Scientist: The binder, an antibody Fv, covers a mostly helical surface of the flowering-plant LYR motif-containing protein 2, where hydrophobic side chains lie among charged ones.

The target is: MVNALDLQSFILRARVLKLYRQALKIAHRAPPQARGELKQSIRQEMEKNSECKDKQKIRYLISEGLERIKQLDEMLDMQGH

The starting design is: VH: QVQLVQSGAEVKKPGSSVKVSCKASGGNIKYSLLSWVRQAPGQGLEWMGWIVPLLGKTNYAQKFQGRVIITADESSNTAYMELNSLKSEDTAVYYCAKDPGLSPNIFSYRDEEDASIWGQGTMVTVSS VL: DIVLTQTPLSLPVSLGDQASISCRSSQSLLLTDGNNNLHWYLQKPGQSPKLLIYKGSFRASGVPDRFSGSGSGTDFTLKISRVEAEDLGVYFCSQRYKPSSYTFGAGTKLELK

Modelled complex:
């Protein structure tokens, strides 16, 4: 039973790390002059939230992050039209 | 706090072009999504396009595709909107605006409530 | 191409009345984070639009609590619990569900009877 609560925390951390890896992958598609600044912003946000222990807030931040990644991906796909 | 100050009113003849400037202070336009929106007298708001200088991206509304050019000069912290082949129907107040619903920074959400900053507007009158 | 339909187009009131303005979207504005990409503006005569409510229900900085936004998906409502003289003007809803789609409702003129 104690391991079940620890397991939930471990799963949420893995999801956060997956989110940030996905964000860095999308940021790499940006023009060269923007890549460094986008990647720095992503790393700063990851560090800022690394101390968060509120599971409900973490789940909200994951869903918000996925929406932001989708928006950036769409903006990058629009070039040339 | 970011402020957007636009160039002054203009009177133009049909067939000519207009270029409206939008100078930002208190922030760097490089990191903004800046939209241009117009409002004809007594009518609603109409989006024309946006620029994201950081990404080097522009996007134009279908209605204005081919007639509008949106640019930014990061050294002067100023965005520009140029509308070509003017018609009397283009008589309107033209606004530059920072959009609350879209940000080029994936995780910079803390600026969203302040992201809705509008310039004072530029009246462009197209008449013979 | 997302169409926003506002009703009513004109809303005569007395000061102190409650006012309610509707905005209906031709498609859902619900984002993956549970927020709606729907915003409310007030434009007073001779002024640029000013943000009141963003993402469906959040009040912008400095906006009095007599303003509230509600709804989700396709149907949204702006309410003013007690209309004051400074609230008169034209109210617009707006959306940017995708980066390429930025549209506005036709506006609702809030005016004295």
């Amino acid at each position: 039973m104690v391991n079940a609560l620890d397991l939930q925390s471990f799963i949420l951390r893995a999801r956060v790390l997956k989110l940030y890896r996905q964000a860095l992958k999308i940021a790499h598609r940006a023009p060269p002059q923007a890549r460094g600044e986008l990647k720095q912003s992503i790393r700063q946000e990851m560090e800022k939230n690394s101390e968060c222990k509120d599971k409900q807030k973490i789940r909200y931040l994951i869903s918000e992050g996925l929406e932001r990644i989708k928006q950036l991906d769409e903006m990058l796909d629009m070039q040339g039209h | 706090q970011v402020q957007l100050v636009q160039s002054g009113a203009e009177v133009k003849k049909p067939g000519s072009s207009v270029k409206v400037s939008c100078k930002a202070s208190g922030g760097n336009i490089k990191y903004s999504l800046l939209s241009w929106v117009r409002q004809a007298p007594g009518q609603g708001l109409e989006w024309m396009g946006w620029i994201v200088p950081l990404l080097g991206k522009t996007n134009y509304a279908q209605k204005f595709q081919g007639r509008v050019i949106i640019t930014a000069d990061e050294s002067s912290n100023t965005a520009y909107m140029e509308l070509n082949s003017l018609k009397s129907e283009d008589t309107a107040v033209y606004y530059c605006a920072k959009d609350p619903g879209l940000s080029p920074n994936i995780f910079s959400y803390r600026d969203e409530e302040d992201a809705s900053i509008w310039g004072q507007g530029t009246m462009v009158t197209v008449s013979s | 191409d997302i169409v926003l339909t506002q009703t009513p187009l004109s809303l005569p009131v007395s000061l102190g009345d409650q006012a309610s303005i509707s905005c209906r979207s031709s498609q859902s504005l619900l984002l993956t984070d549970g927020n709606n990409n729907l915003h409310w503006y007030l434009q007073k005569p001779g002024q640029s639009p000013k943000l009141l409510i963003y993402k469906g229900s959040f009040r912008a900085s400095g906006v009095p609590d007599r303003f509230s936004g509600s709804g989700s998906g396709t149907d949204f409502t702006l309410k003013i619990s007690r209309v004051e003289a400074e609230d008169l003007g034209v109210y617009f809803c707006s959306q940017r569900y995708k980066p390429s789609s930025y549209t506005f409702g036709a506006g609702t003129k809030l005016e004295l009877k």

Colleague: All structures and binding effects here are computed, not measured. Numbering is sequential along each chain rather than by an antibody scheme, and residues without VH or VL belong to the target.

Scientist: What does VH L55F + VH L102T + VH R110N + VL Y97E do?

Colleague: It ranks far worse than the starting design. Originally, VH L55 in CDR-H2 rests against L76 and VH L102 in CDR-H3 against Q71, while VH R110 sits near the like-charged K48 and VL Y97 grazes K70. The mutant cannot be placed reliably, so no single edit can be blamed.

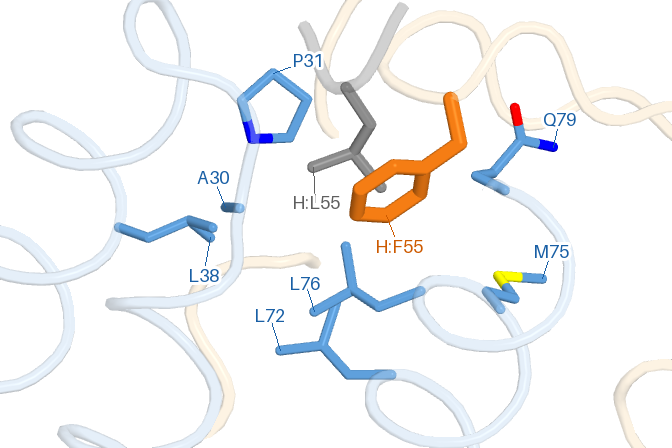
VH L55F near target L72, M75 and L76, with the old side chain gray, the new one orange and target residues blue. Dashes in these pictures mark polar contacts in a single prediction; only those that persist from model to model count as bonds in the text.

Scientist: And VH L54F + VH I106R + VH F107Q + VH E112Y?

Colleague: This is strongly disfavored by the calculation, with no dependable pose. In the parent sequence, VH L54 touches A34, and VH E112 forms a salt bridge with R68. VH I106 and VH F107 fill a largely hydrophobic patch including L19, Y20, I42 and L72, which polar replacements plausibly suit poorly.

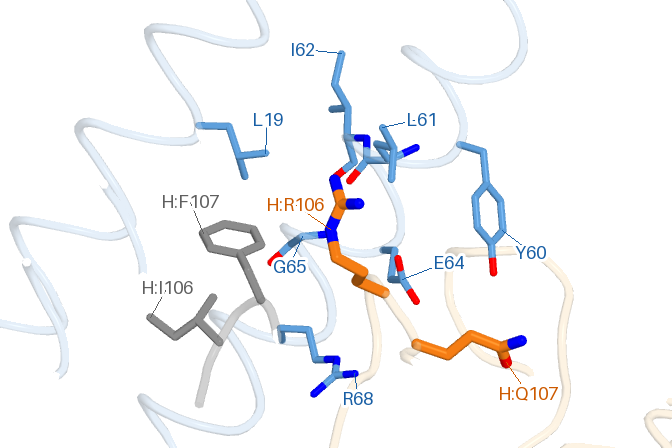
VH I106R + VH F107Q, overlaid on the earlier pose, near target L19, G65 and R68.

Scientist: How does VH L102F + VH N105S + VH Y109P + VL D33N fare?

Colleague: It ranks better and becomes the parent sequence. In CDR-L1, VL D33N replaces an acid beside the acidic E64 with an amide that hydrogen bonds to it, probably relieving repulsion. VH S105 keeps the backbone hydrogen bond to R68 and adds a bond to E45. Packing at VH 102 shifts from Q71 to M75, and at VH 109 from L61 and E64 to Y60. Their separate contributions are unknown.

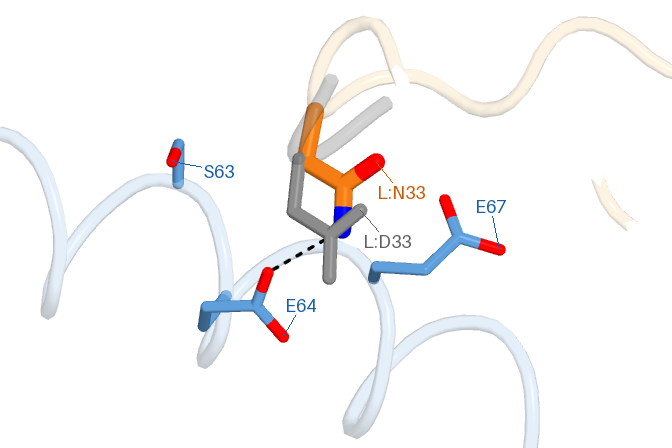
VL D33N beside target S63, E64 and E67.

Scientist: What about VH K57T + VH G101K + VH F102W + VH I106N?

Colleague: The ranking is about level, so the parent sequence stays. VH W102 keeps M75 and hydrogen bonds to Q71, whereas VH N106 gives up packing against I42, G65 and I69. VH T57 trades a hydrogen bond to the M78 backbone for contact with Q79, and VH K101 finds no lasting partner. Gains and losses may cancel.

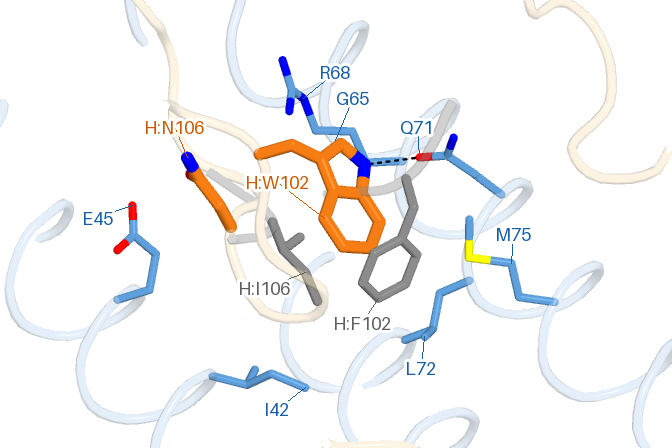
VH I106N + VH F102W among target I42, R68, Q71 and M75.

Scientist: What comes of VH V52Y + VH G101V?

Colleague: Predicted affinity is essentially unchanged, and neither edit is kept. The larger VH Y52 lies against M75, which valine only brushes, but VH L55 loses L72. VH V101 lacks even glycine's faint contact with Q71.

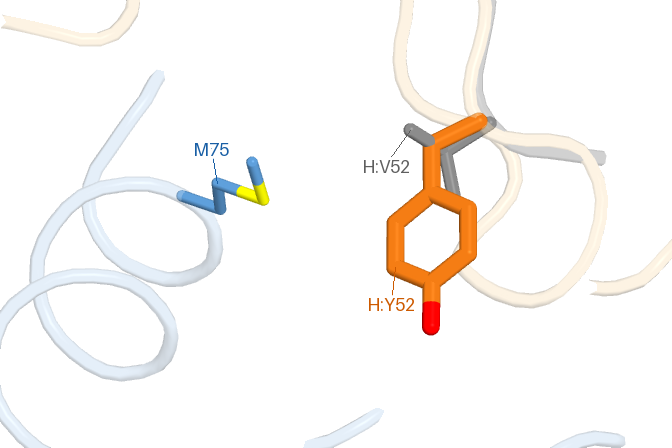
VH V52Y next to target M75.

Scientist: And VH R110W + VL K98R?

Colleague: The pair is computed to be favorable, and both edits join the parent sequence. In CDR-L3, VL K98 has no stable contact, but arginine forms a salt bridge with E74. VH W110 only skims Y60, E64 and R68, though it removes a positive charge near R68. Either could help offset the hydrogen bonds that VH S105 loses.

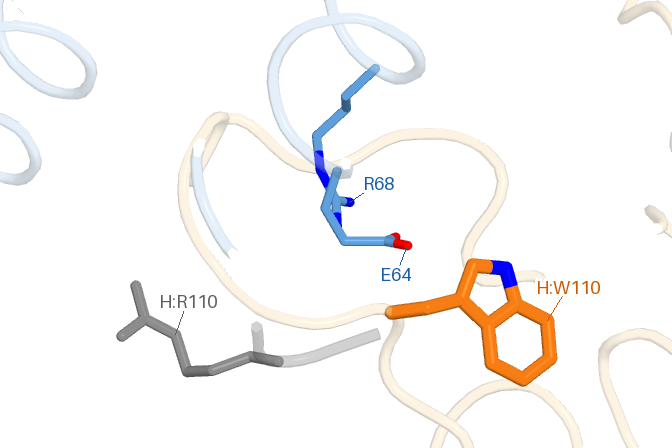
VH R110W near target E64 and R68, with the old binder overlaid on the new pose.

Scientist: Where does VH E113D + VL N35Y land?

Colleague: It ranks about the same and is not carried forward. Neither acid at VH 113 engages the target. VL Y35 gives up asparagine's hydrogen bond to E64, while VH S105 regains its backbone bond to R68, perhaps compensating.

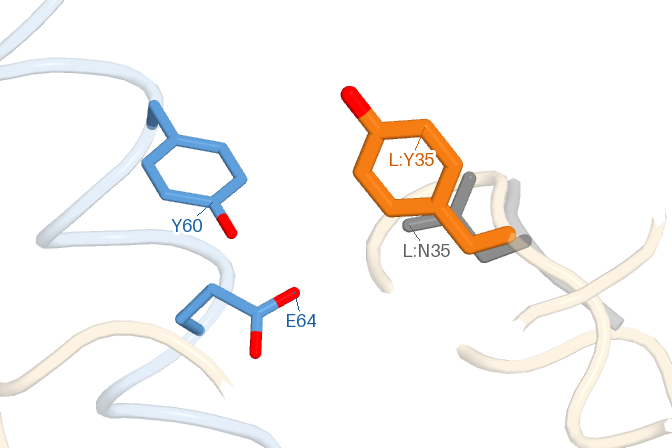
VL N35Y beside target Y60 and E64.

Scientist: What happens with VH P100F + VH S103M + VL Y97T + VL R98Y?

Colleague: Predicted affinity is much lower. VL Y98 lies against Q71 and M75 but cannot form the E74 salt bridge, and VL T97 lacks the backbone hydrogen bond to Q71. VH M103 reaches L38, yet VH F100 finds no partner and VH I106 slips off I42 and R68. The new packing apparently cannot repay those losses.

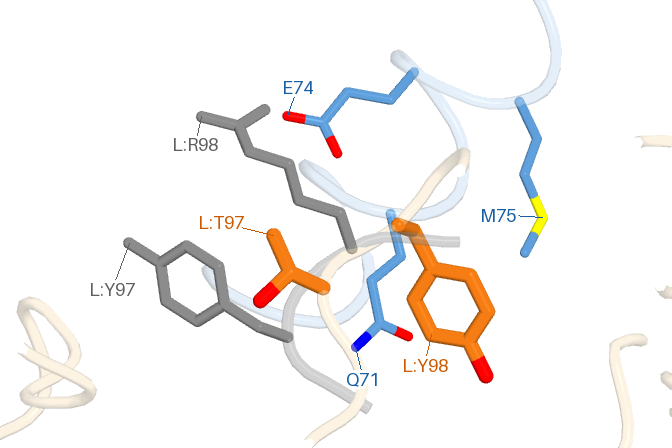
VL R98Y + VL Y97T near target Q71, E74 and M75.

Scientist: How about VH W50N + VH I106L + VH F107P + VL S100R?

Colleague: That mutant ranks far lower. VH W50 covers M75 and M78, while asparagine hardly reaches M78. VH P107 touches only R68, abandoning phenylalanine's site at L19, Y20, E45 and G65. VH L106 loses I42 and L72, and VL R100 makes no lasting contact. Stripping large aromatic rings from hydrophobic surfaces is a likely cause.

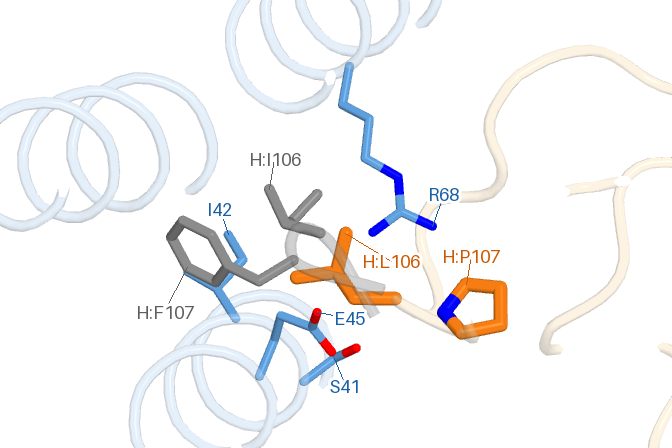
VH I106L + VH F107P near target I42, E45 and R68, with the old binder overlaid on the new pose.

Scientist: And VH D111P + VL Y97K?

Colleague: It ranks worse. VL K97 loses the backbone hydrogen bond to Q71, as threonine does, hinting that tyrosine helps position this loop. VH 111 has no steady contact before or after, but proline might reshape CDR-H3, where VH P104 loses S41 and VH P109 loses Y60.

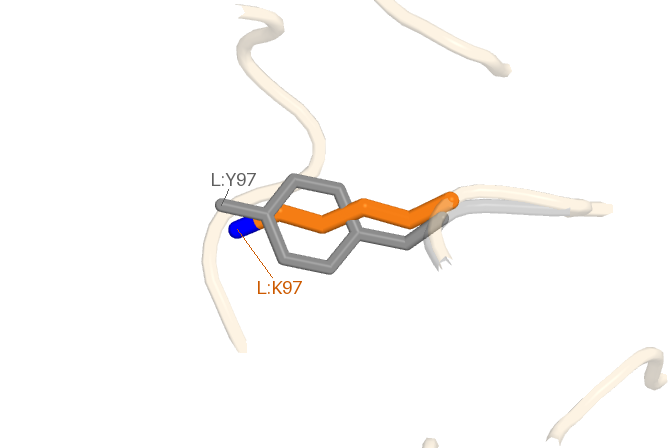
VL Y97K, with no target residue close enough to show.

Scientist: What does VH N59Q + VH P104A + VH F107I + VL L31F give?

Colleague: It is computed to be highly unfavorable. VH Q59 and VL F31 keep their respective partners, M78 and E67. VH A104 loses the backbone hydrogen bond to S41. VH I107 touches Y20 and I42 but no longer L19, E45 or G65, suggesting that hydrophobicity without the ring's reach is insufficient.

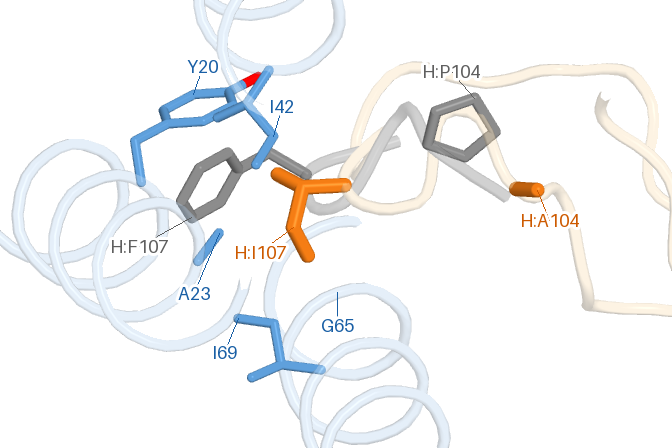
VH F107I + VH P104A near target Y20, A23 and I42, with the old binder overlaid on the new pose.

Scientist: And VH Y31K + VH L54I + VH P104E + VL Y102F?

Colleague: The calculation disfavors it. In CDR-H1, VH K31 replaces a hydrogen bond to E37 with a salt bridge and also bonds to S41, while VH I54 adds L38. VL 102 stays out of contact. VH E104 loses the S41 bond and may be ill-suited near hydrophobic surface, but the contacts alone do not explain the drop.

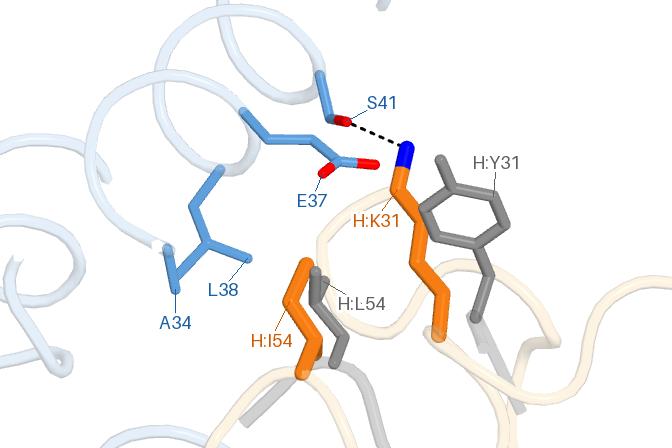
VH L54I + VH Y31K by target A34, E37, L38 and S41.

Scientist: What is the result of VH L55D + VL N37L?

Colleague: It ranks much worse, and its placement is uncertain. VL N37 scarcely touches Q71, whereas VH L55 nestles against M75 and L76. Burying a charge there is probably costly. The phenylalanine mutant also ranks far lower, so size may matter too, though neither edit appears alone.

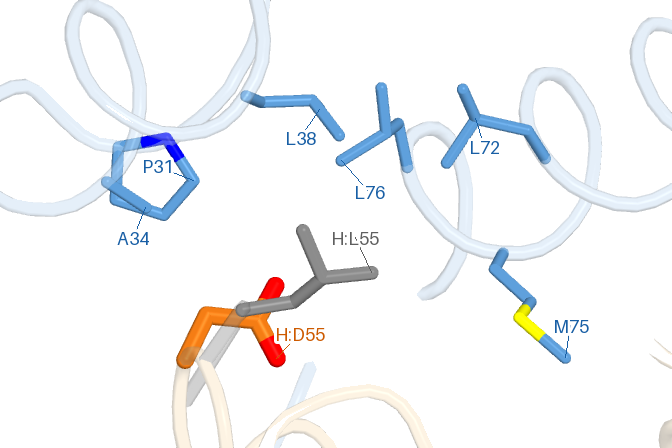
VH L55D, overlaid on the earlier pose, near target L72, M75 and L76.

Scientist: How does VH I29F + VH P104L compare?

Colleague: Predicted affinity is higher, making this the parent sequence. VH L104 gives up the S41 hydrogen bond and lightly touches L38 and L72, a hydrophobic setting that may suit leucine better than small alanine or charged glutamate. VH 29 has no steady target contact either way, but neighboring VH K30 and VH Y31 gain packing on E37 and S41, respectively. The benefit may be indirect.

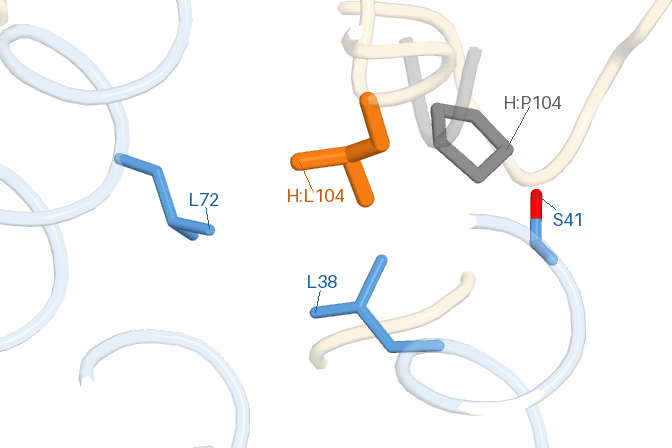
VH P104L among target L38, S41 and L72.

Scientist: And VH Y31H + VH D99Q?

Colleague: This ranks lower and is dropped. VH H31 exchanges tyrosine's packing against S41 for a hydrogen bond to E37. VH 99 stays off the target, yet nearby VH G101 and VH F102 lose Q71, so the edit may disturb CDR-H3.

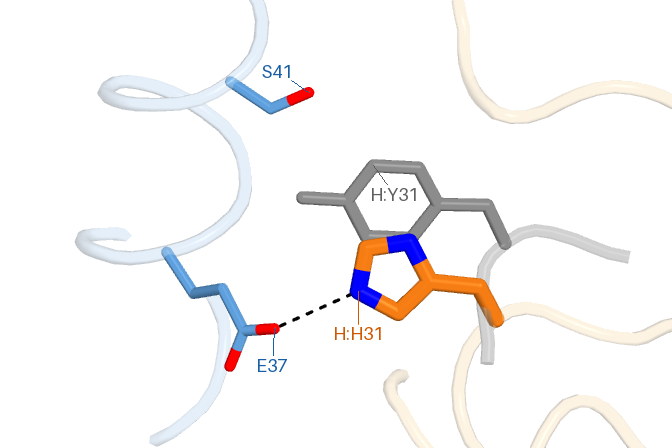
VH Y31H next to target E37 and S41.

Scientist: Which design is best overall?

Colleague: The one carrying VH I29F + VH L102F + VH P104L + VH N105S + VH Y109P + VH R110W + VL D33N + VL K98R. It ranks far better than the start, with a confidently predicted interface.

Its sequence is: VH: QVQLVQSGAEVKKPGSSVKVSCKASGGNFKYSLLSWVRQAPGQGLEWMGWIVPLLGKTNYAQKFQGRVIITADESSNTAYMELNSLKSEDTAVYYCAKDPGFSLSIFSPWDEEDASIWGQGTMVTVSS VL: DIVLTQTPLSLPVSLGDQASISCRSSQSLLLTNGNNNLHWYLQKPGQSPKLLIYKGSFRASGVPDRFSGSGSGTDFTLKISRVEAEDLGVYFCSQRYRPSSYTFGAGTKLELK

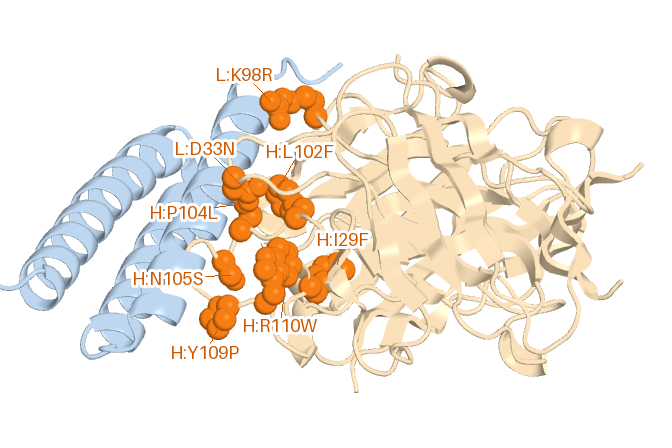
The final complex, with the target pale blue, the binder pale orange and side chains that differ from the start as orange spheres.

Scientist: So what does this target want from a binder?

Colleague: The predictions favor hydrophobic coverage at two sites, although edits come in groups and individual assignments are inferences. VH F107 spreads its ring over L19, Y20, A23, I42 and M46, supported by VH I106, which seems more replaceable. VH W50 and VH F102 put aromatic rings on M75, with the tryptophan also covering M78.

Around these sites, the predictions favor positive side chains at VH 30 for E37 and VL 98 for E74, a neutral amide at VL 33 near E64 and E67, and tryptophan at VH 110 against E64 and R68. They also favor leucine at VH 104 and keeping VH Y31, VH L55 and VL Y97.

They argue against removing the VH 107 ring, placing acids at VH 55 or VH 104, and assuming that an extra contact alone makes a better design.